# Mutating a minibinder against a Penicillium thioesterase domain-containing protein

Target, a thioesterase domain-containing protein from Penicillium: MASKSVLEIESLIDNHPMIQDLRKRGKFVEYRGYEDYPQDLREQNLTAGPLTGPQMIPIAPYVFVNQAEKSLVEILYLGNHVSGYPGIIHGGLLATILDEGLGWCCFPFLPGKAGATVALDLQFINPLSTDSYMVLKAQVTSVVERKAFVEGHIETLPENGDPVLIAKARATFVAPRNMKLG

Starting binder: GITVTSSDPNTLSITFDEDDLDRVFDEDADDEDLDLLAAYMAFFPFSFFFGPGFDEDNENAQRIIRLFRRLLDR

Here is the predicted structure of the unmutated complex.
């Protein structure tokens, strides 16, 4: 079994030229995903709870937010226990990750700084192998009143060469009106 | 409600009727609206409330958290 340790995973991310460039440019605020969740709700959240662990999602995502551009970059590692077809990451997990990341990208710009997904349009382009890194990139395309339109994709994180496009998404998020302003 | 469609083998579209949104995200939702919320949560995870800028101490956040706890207790 050729699983990577958390230290190995994080070391590769920290030393990757793309991540070093994100940190150097100073336009992004960096944080780790999942860690802001109310604990009892996190326990039941598919990705932040049960799937966080060895051979599944071993690390909390690295997240970089550019508030001026309304864009987000997220880096994860996905192990071999979250496959659909053996050796291939389950498409449903990619869909979940895209829903999460595109939401995180736009929630700061909605009333109440939260939103609910009302549309998620997915296109699966190439398979993503298990035991690999992925990069999600998202961009708010429009915000109108209580509604945000967001697009993004998942790509690979190669040591050399160009990333491979895995999946694309477009989503619409709406801040519910029953949320109290203030 | 929720609609799921596919126009091509490699595409998937999931939508939730916006007109239902305010009923299901209401701390006073009745059992029928909680059933619809449960169906919504089967397709869209909790993460939409816990991203950047989320303030757990916000009164709206607390209302939504209470609603989700009611759903989990069913």
């Amino acid at each position: 079994m050729a699983s990577k340790s958390v230290l190995e995973i994080e070391s590769l991310i920290d030393n990757h030229p793309m991540i070093q460039d994100l940190r150097k440019r100073g336009k992004f605020v960096e944080y780790r995903g999942y860690e802001d969740y109310p604990q009892d709700l996190r326990e039941q959240n598919l990705t932040a709870g049960p799937l966080t662990g060895p051979q599944m999602i071993p690390i909390a995502p690295y997240v970089f937010v550019n508030q001026a551009e309304k864009s987000l970059v997220e880096i994860l590692y996905l192990g071999n226990h979250v496959s659909g077809y053996p050796g291939i990451i389950h498409g449903g997990l990619l869909a979940t990750i895209l829903d999460e990341g595109l939401g995180w990208c736009c929630f700061p710009f909605l009333p109440g700084k939260a939103g609910a997904t009302v549309a998620l349009d997915l296109q699966f382009i190439n398979p993503l192998s298990t035991d690999s890194y992925m990069v999600l990139k998202a961009q708010v395309t429009s915000v109108v009143e209580r509604k945000a339109f967001v697009e993004g994709h998942i790509e690979t994180l190669p040591e050399n060469g160009d990333p491979v496009l895995i999946a694309k998404a477009r989503a619409t998020f709406v801040a519910p009106r029953n949320m109290k302003l203030g | 409600g929720i609609t799921v469609t596919s126009s091509d083998p490699n595409t998937l579209s999931i939508t939730f009727d916006e007109d239902d949104l305010d009923r299901v995200f209401d701390e006073d939702a009745d059992d029928e609206d909680l059933d619809l919320l449960a169906a919504y949560m089967a397709f869209f995870p909790f993460s939409f409330f816990f991203g950047p800028g989320f303030d757990e101490d916000n009164e709206n956040a607390q209302r939504i958290i209470r609603l989700f706890r009611r759903l989990l207790d069913r």

Every structure and binding effect here is a computational prediction, with no experimental measurement behind it.

## Candidate 1: T11->N + E59->A

Problem: How does T11->N + E59->A compare with the starting binder?

Solution: The prediction is essentially unchanged. Binder strand residue 11 loosens its packing against target Q123, and alanine in the third helix gives up a salt bridge to target K180. New hydrogen bonds from binder S47 may compensate. The start remains the running best.

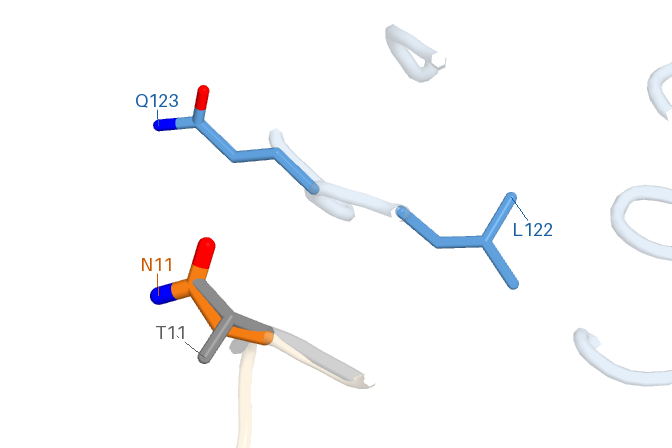
T11->N, old side chain gray and new orange, beside target L122 and Q123 in blue. Throughout, dashed lines are the polar contacts of just the one model drawn; only those that persist from model to model count as bonds in the text.

## Candidate 2: L12->I + R69->F

Problem: What does L12->I + R69->F do?

Solution: It scores level with the running best and is dropped. Isoleucine keeps the strand's backbone hydrogen bond to target L122 but loses the packing. In the third helix, a salt bridge to target D40 gives way to hydrophobic contact with target L41.

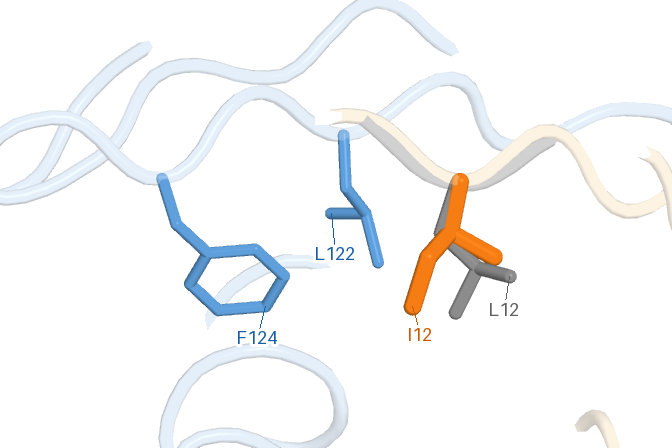
L12->I beside target L122 and F124.

## Candidate 3: D22->N + L72->N

Problem: How do two helix asparagines, D22->N + L72->N, fare?

Solution: The calculation has no preference, so neither is kept. Binder N22 holds target R177 as aspartate did, though a backbone bond to target N178 disappears. Binder N72 only grazes target Q44, where leucine packed.

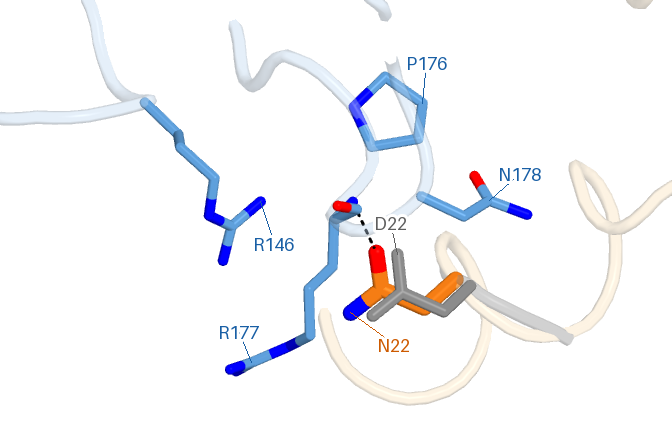
D22->N with target R146, P176, R177 and N178.

## Candidate 4: R69->Q + L72->Y

Problem: What follows from R69->Q + L72->Y in the third helix?

Solution: The prediction is a tie, and the running best stands. Neutral glutamine loses the salt bridge to target D40, while tyrosine rests against target Q44 as leucine did. Binder F54 gains contact with target P38, possibly offsetting the loss.

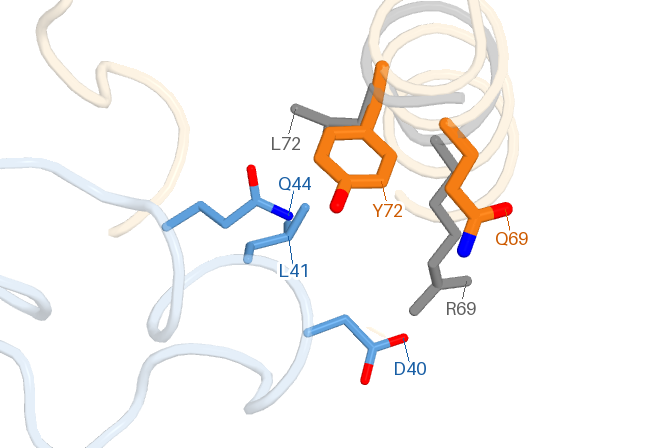
R69->Q + L72->Y near target D40, L41 and Q44.

## Candidate 5: Y40->H + F46->G

Problem: Where does Y40->H + F46->G place?

Solution: It is predicted to stabilize the complex and becomes the running best. Binder loop residue F46 only brushed target L41 and N45, whereas glycine hydrogen-bonds through its backbone to target D99. In the second helix, histidine keeps tyrosine's bond to the target T117 backbone but loses its packing. Glycine's flexibility may let the loop settle closer, although neither mutation is tested alone.

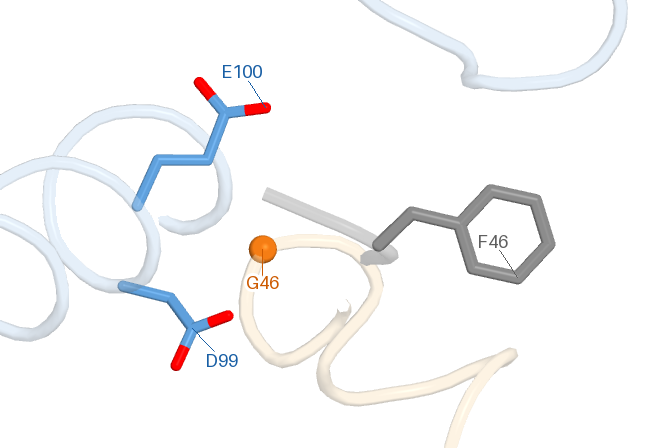
F46->G near target D99 and E100, with the old binder overlaid on the new pose.

## Candidate 6: F25->L + I64->V

Problem: What is the effect of F25->L + I64->V?

Solution: The candidate scores about even and is set aside. In the binder loop, leucine retains target P176 but releases target A116, and valine in the third helix scarcely reaches target M179. Binder L21 now meets target A116, perhaps filling in.

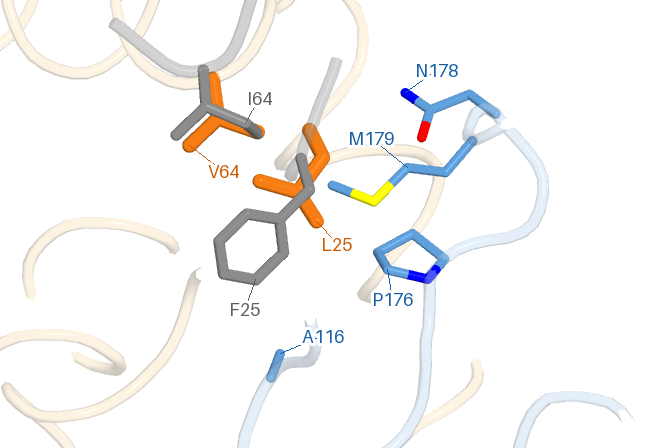
F25->L + I64->V with target A116, P176, N178 and M179.

## Candidate 7: N10->Q + D22->W

Problem: How does the calculation treat N10->Q + D22->W?

Solution: The pair is disfavored and dropped. Tryptophan still lies against target R177 but forfeits aspartate's salt bridge and hydrogen bond there, while binder L21 loses target V174 and P176. These losses plausibly outweigh glutamine's extra bond to the target F124 backbone.

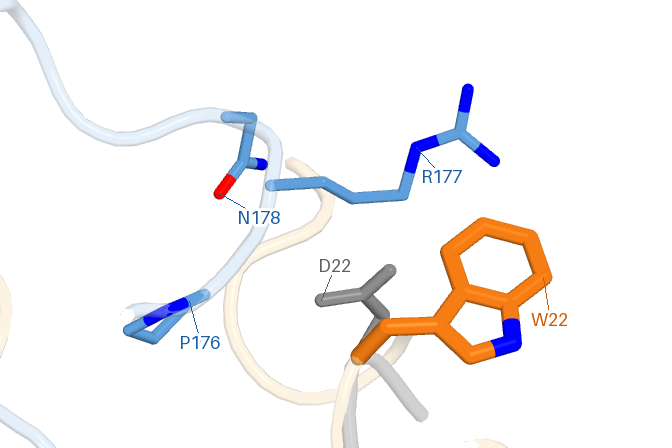
D22->W beside target P176, R177 and N178.

## Candidate 8: S13->T + F50->P

Problem: What happens with S13->T + F50->P?

Solution: Predicted stability hardly moves, so the running best stays. Threonine preserves the strand's hydroxyl and its bond to target D121. Loop residue 50 exchanges target P38 and L41 for D36, keeping its contact with target Y37 and backbone bond to target W104.

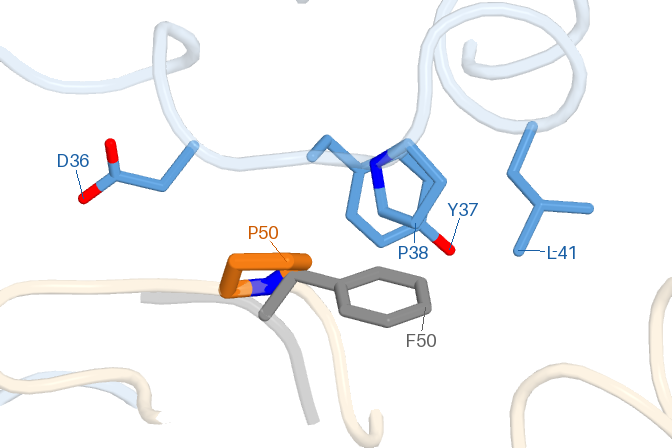
F50->P with target D36, Y37, P38 and L41.

## Candidate 9: F68->E + L72->F

Problem: How does F68->E + L72->F compare with the running best?

Solution: The two are level in the prediction, and nothing carries forward. Despite its charge, glutamate packs against target L41 as phenylalanine did. Binder F72 keeps leucine's contact with target Q44 and also reaches target L41.

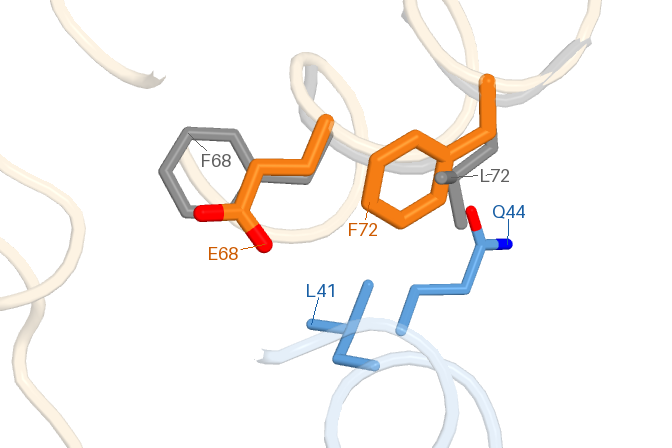
F68->E + L72->F beside target L41 and Q44.

## Candidate 10: F49->M + L72->R

Problem: What does F49->M + L72->R do?

Solution: It scores far above the running best and replaces it. Binder loop residue F49 lay against target A114. Methionine instead nestles among target Y34, Y37, N45, E100 and W104, with a backbone bond to W104. A flexible, unbranched chain seems to suit this aromatic-rich pocket. Arginine trades packing against target Q44 for a salt bridge to target D40, so both mutations may contribute.

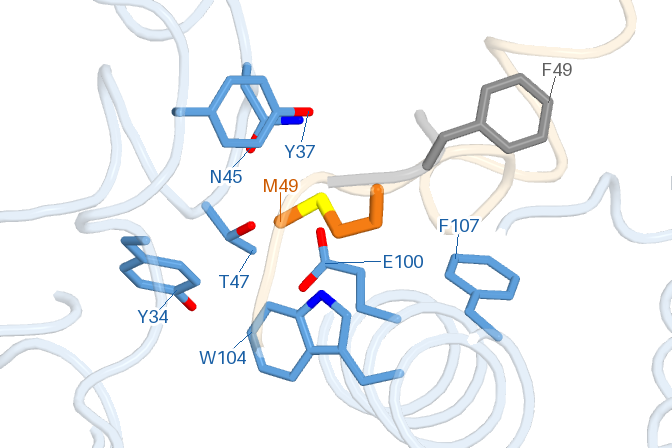
F49->M among target Y34, Y37, N45, E100 and W104.

## Candidate 11: F25->W + R72->Q

Problem: How does F25->W + R72->Q fare?

Solution: It comes out behind in the prediction and is discarded. Tryptophan reproduces phenylalanine's contacts with target A116, P176 and N178. Glutamine swaps the target D40 salt bridge for a hydrogen bond and packing with target Q44. The missing charge pair is a plausible cause, though tryptophan's bulk could also matter.

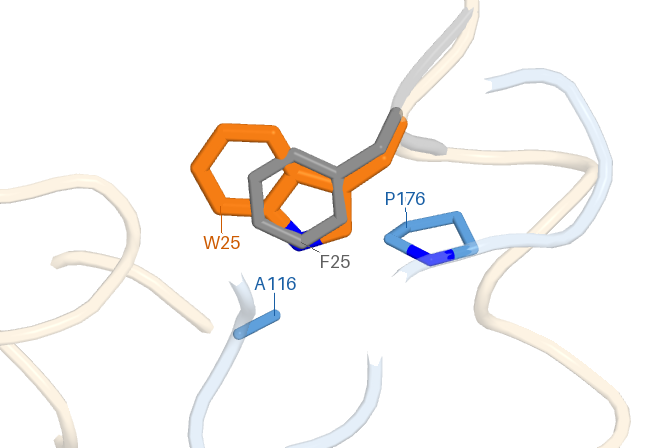
F25->W beside target A116 and P176.

## Candidate 12: T15->M + G46->F

Problem: What follows from T15->M + G46->F?

Solution: The pair is predicted to destabilize the complex greatly and is not kept. Strand residue 15 still meets target A119. Phenylalanine touches target N45 but loses the backbone bond to target D99, and binder F44, P45 and M49 each shed a contact. Bulk at 46 appears to displace the loop.

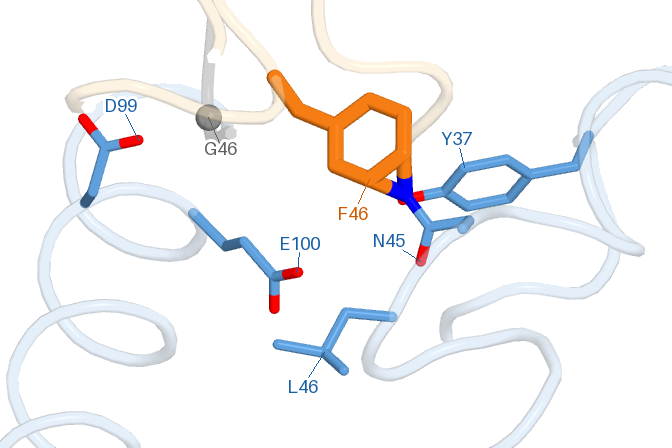
G46->F with target Y37, N45, D99 and E100.

## Candidate 13: L12->K + F16->Y

Problem: Where does L12->K + F16->Y place?

Solution: It scores far below the running best, which stands. Both original residues pair their backbones with a target strand, at L122 and V118. The candidate cannot be placed reliably on the target, so its contacts are unknown. Putting a charge against hydrophobic target L122 may be costly, but tyrosine cannot be excluded.

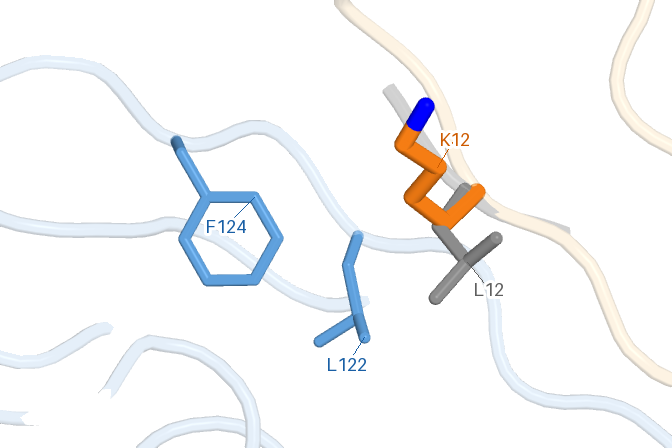
L12->K with target L122 and F124.

## Candidate 14: M49->F + R69->M

Problem: What is the effect of M49->F + R69->M?

Solution: The calculation disfavors it, and it is dropped. Phenylalanine keeps the backbone bond to target W104 but trades methionine's pocket contacts for target L41. Binder positions 69 and 72 both lose their salt bridges to target D40. Either change could explain the decline.

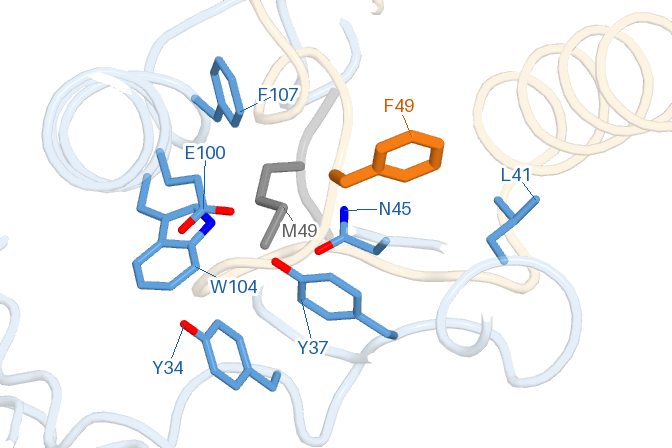
M49->F with target Y34, Y37, L41, E100 and W104.

## Candidate 15: G46->R + P52->L

Problem: How do the loop mutations G46->R + P52->L fare?

Solution: They come out far behind in the prediction and are discarded. Arginine gains a salt bridge to target E100 and a hydrogen bond to target Y37, but the backbone bond to target D99 disappears, and binder F48 leaves target G115 and A116. Leucine keeps target Y31 and W104, swapping V65 for V63. As with phenylalanine, a large side chain at 46 may distort the loop.

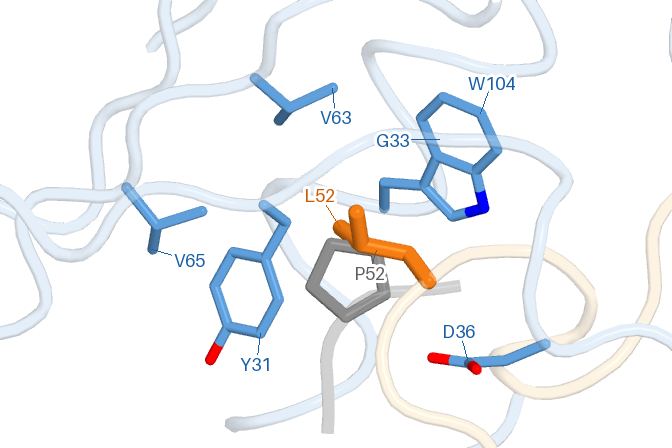
P52->L near target Y31, V63, V65 and W104.

## Candidate 16: M49->T + E59->D

Problem: What happens with M49->T + E59->D?

Solution: This candidate is predicted to destabilize the complex, so the running best stays. Short, polar threonine hydrogen-bonds to target W104 but loses methionine's packing. Binder residue 59 has no persistent target contact before or after, making position 49 the likelier cause.

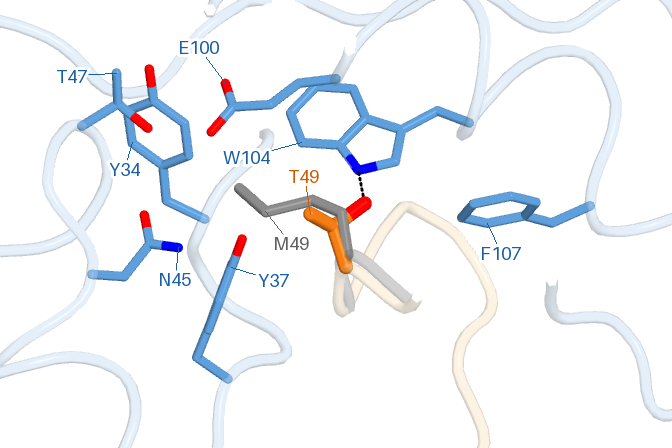
M49->T with target Y34, Y37, N45, E100 and W104.

## Candidate 17: T11->S + L21->V

Problem: How does the calculation treat T11->S + L21->V?

Solution: The pair is favored and gives a new running best. Serine loosens the contact with target Q123. In the first helix, residue 21 shifts from target V118 and V174 to P176, while binder E18 moves from target V118 to V174. The helix may seat better, but these exchanges do not clearly explain the gain.

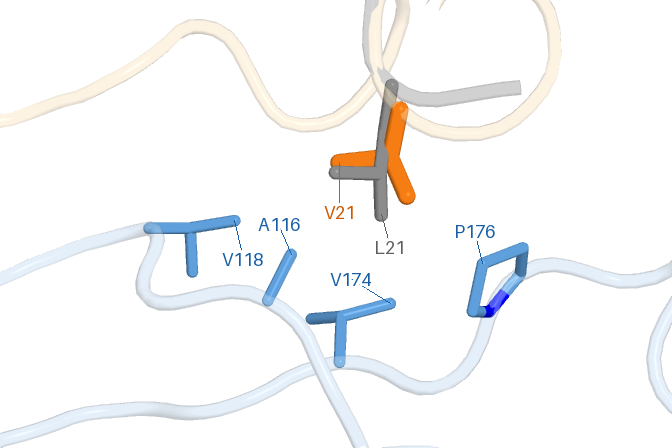
L21->V with target A116, V118, V174 and P176.

## Candidate 18: D26->Q + H40->S

Problem: What does D26->Q + H40->S do?

Solution: It is strongly disfavored by the calculation and not kept. Binder loop residue D26 only skimmed target N178, as binder H40 did target A116 and T117, and neither replacement makes a lasting contact. Farther away, binder F48 loses target M179, and binder M49 loses target Y34 and E100. The original residues may support that loop indirectly.

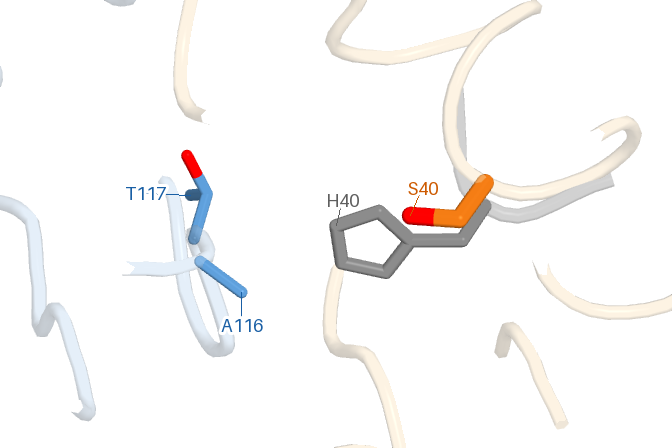
H40->S beside target A116 and T117.

## The final design

The overall best is candidate 17, which carries T11->S + L21->V + Y40->H + F46->G + F49->M + L72->R and comes out far ahead of the start in the prediction.

Final binder: GITVTSSDPNSLSITFDEDDVDRVFDEDADDEDLDLLAAHMAFFPGSFMFGPGFDEDNENAQRIIRLFRRLRDR

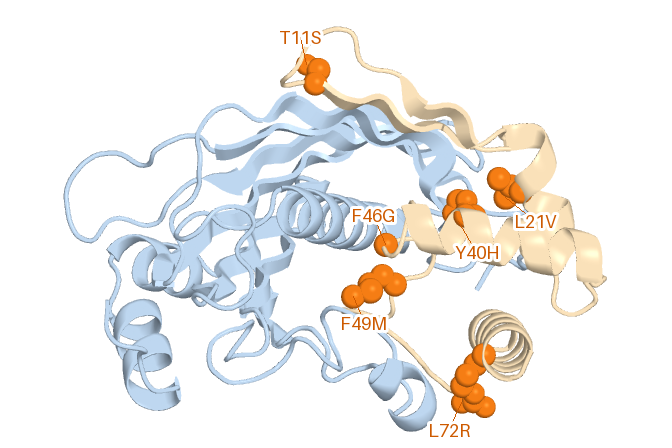
The final complex, with the target pale blue, the binder pale orange and side chains that differ from the start as orange spheres.

## What this target wants from a binder

Because the mutations come in pairs, preferences at single positions are inferences. The predictions favor a binder strand whose L12, I14 and F16 backbones pair with target L122, L120 and V118. Position 12 tolerates hydrophobic isoleucine, whereas L12->K + F16->Y is best avoided.

In the binder's central loop, they favor glycine at 46, bonded to target D99, and flexible methionine at 49, among target Y34, Y37 and W104, with F48 and F50 packing alongside. Candidates with phenylalanine or arginine at 46, or phenylalanine or threonine at 49, fall behind.

In and around the binder's helices, the favored design places compact V21 and aromatic F25 against target P176, acidic D22 at target R177, and basic R69 and R72 at target D40. The predictions argue against the pairs that put tryptophan at binder position 22 or 25, and against replacing D26 and H40 together, however little those residues touch the target.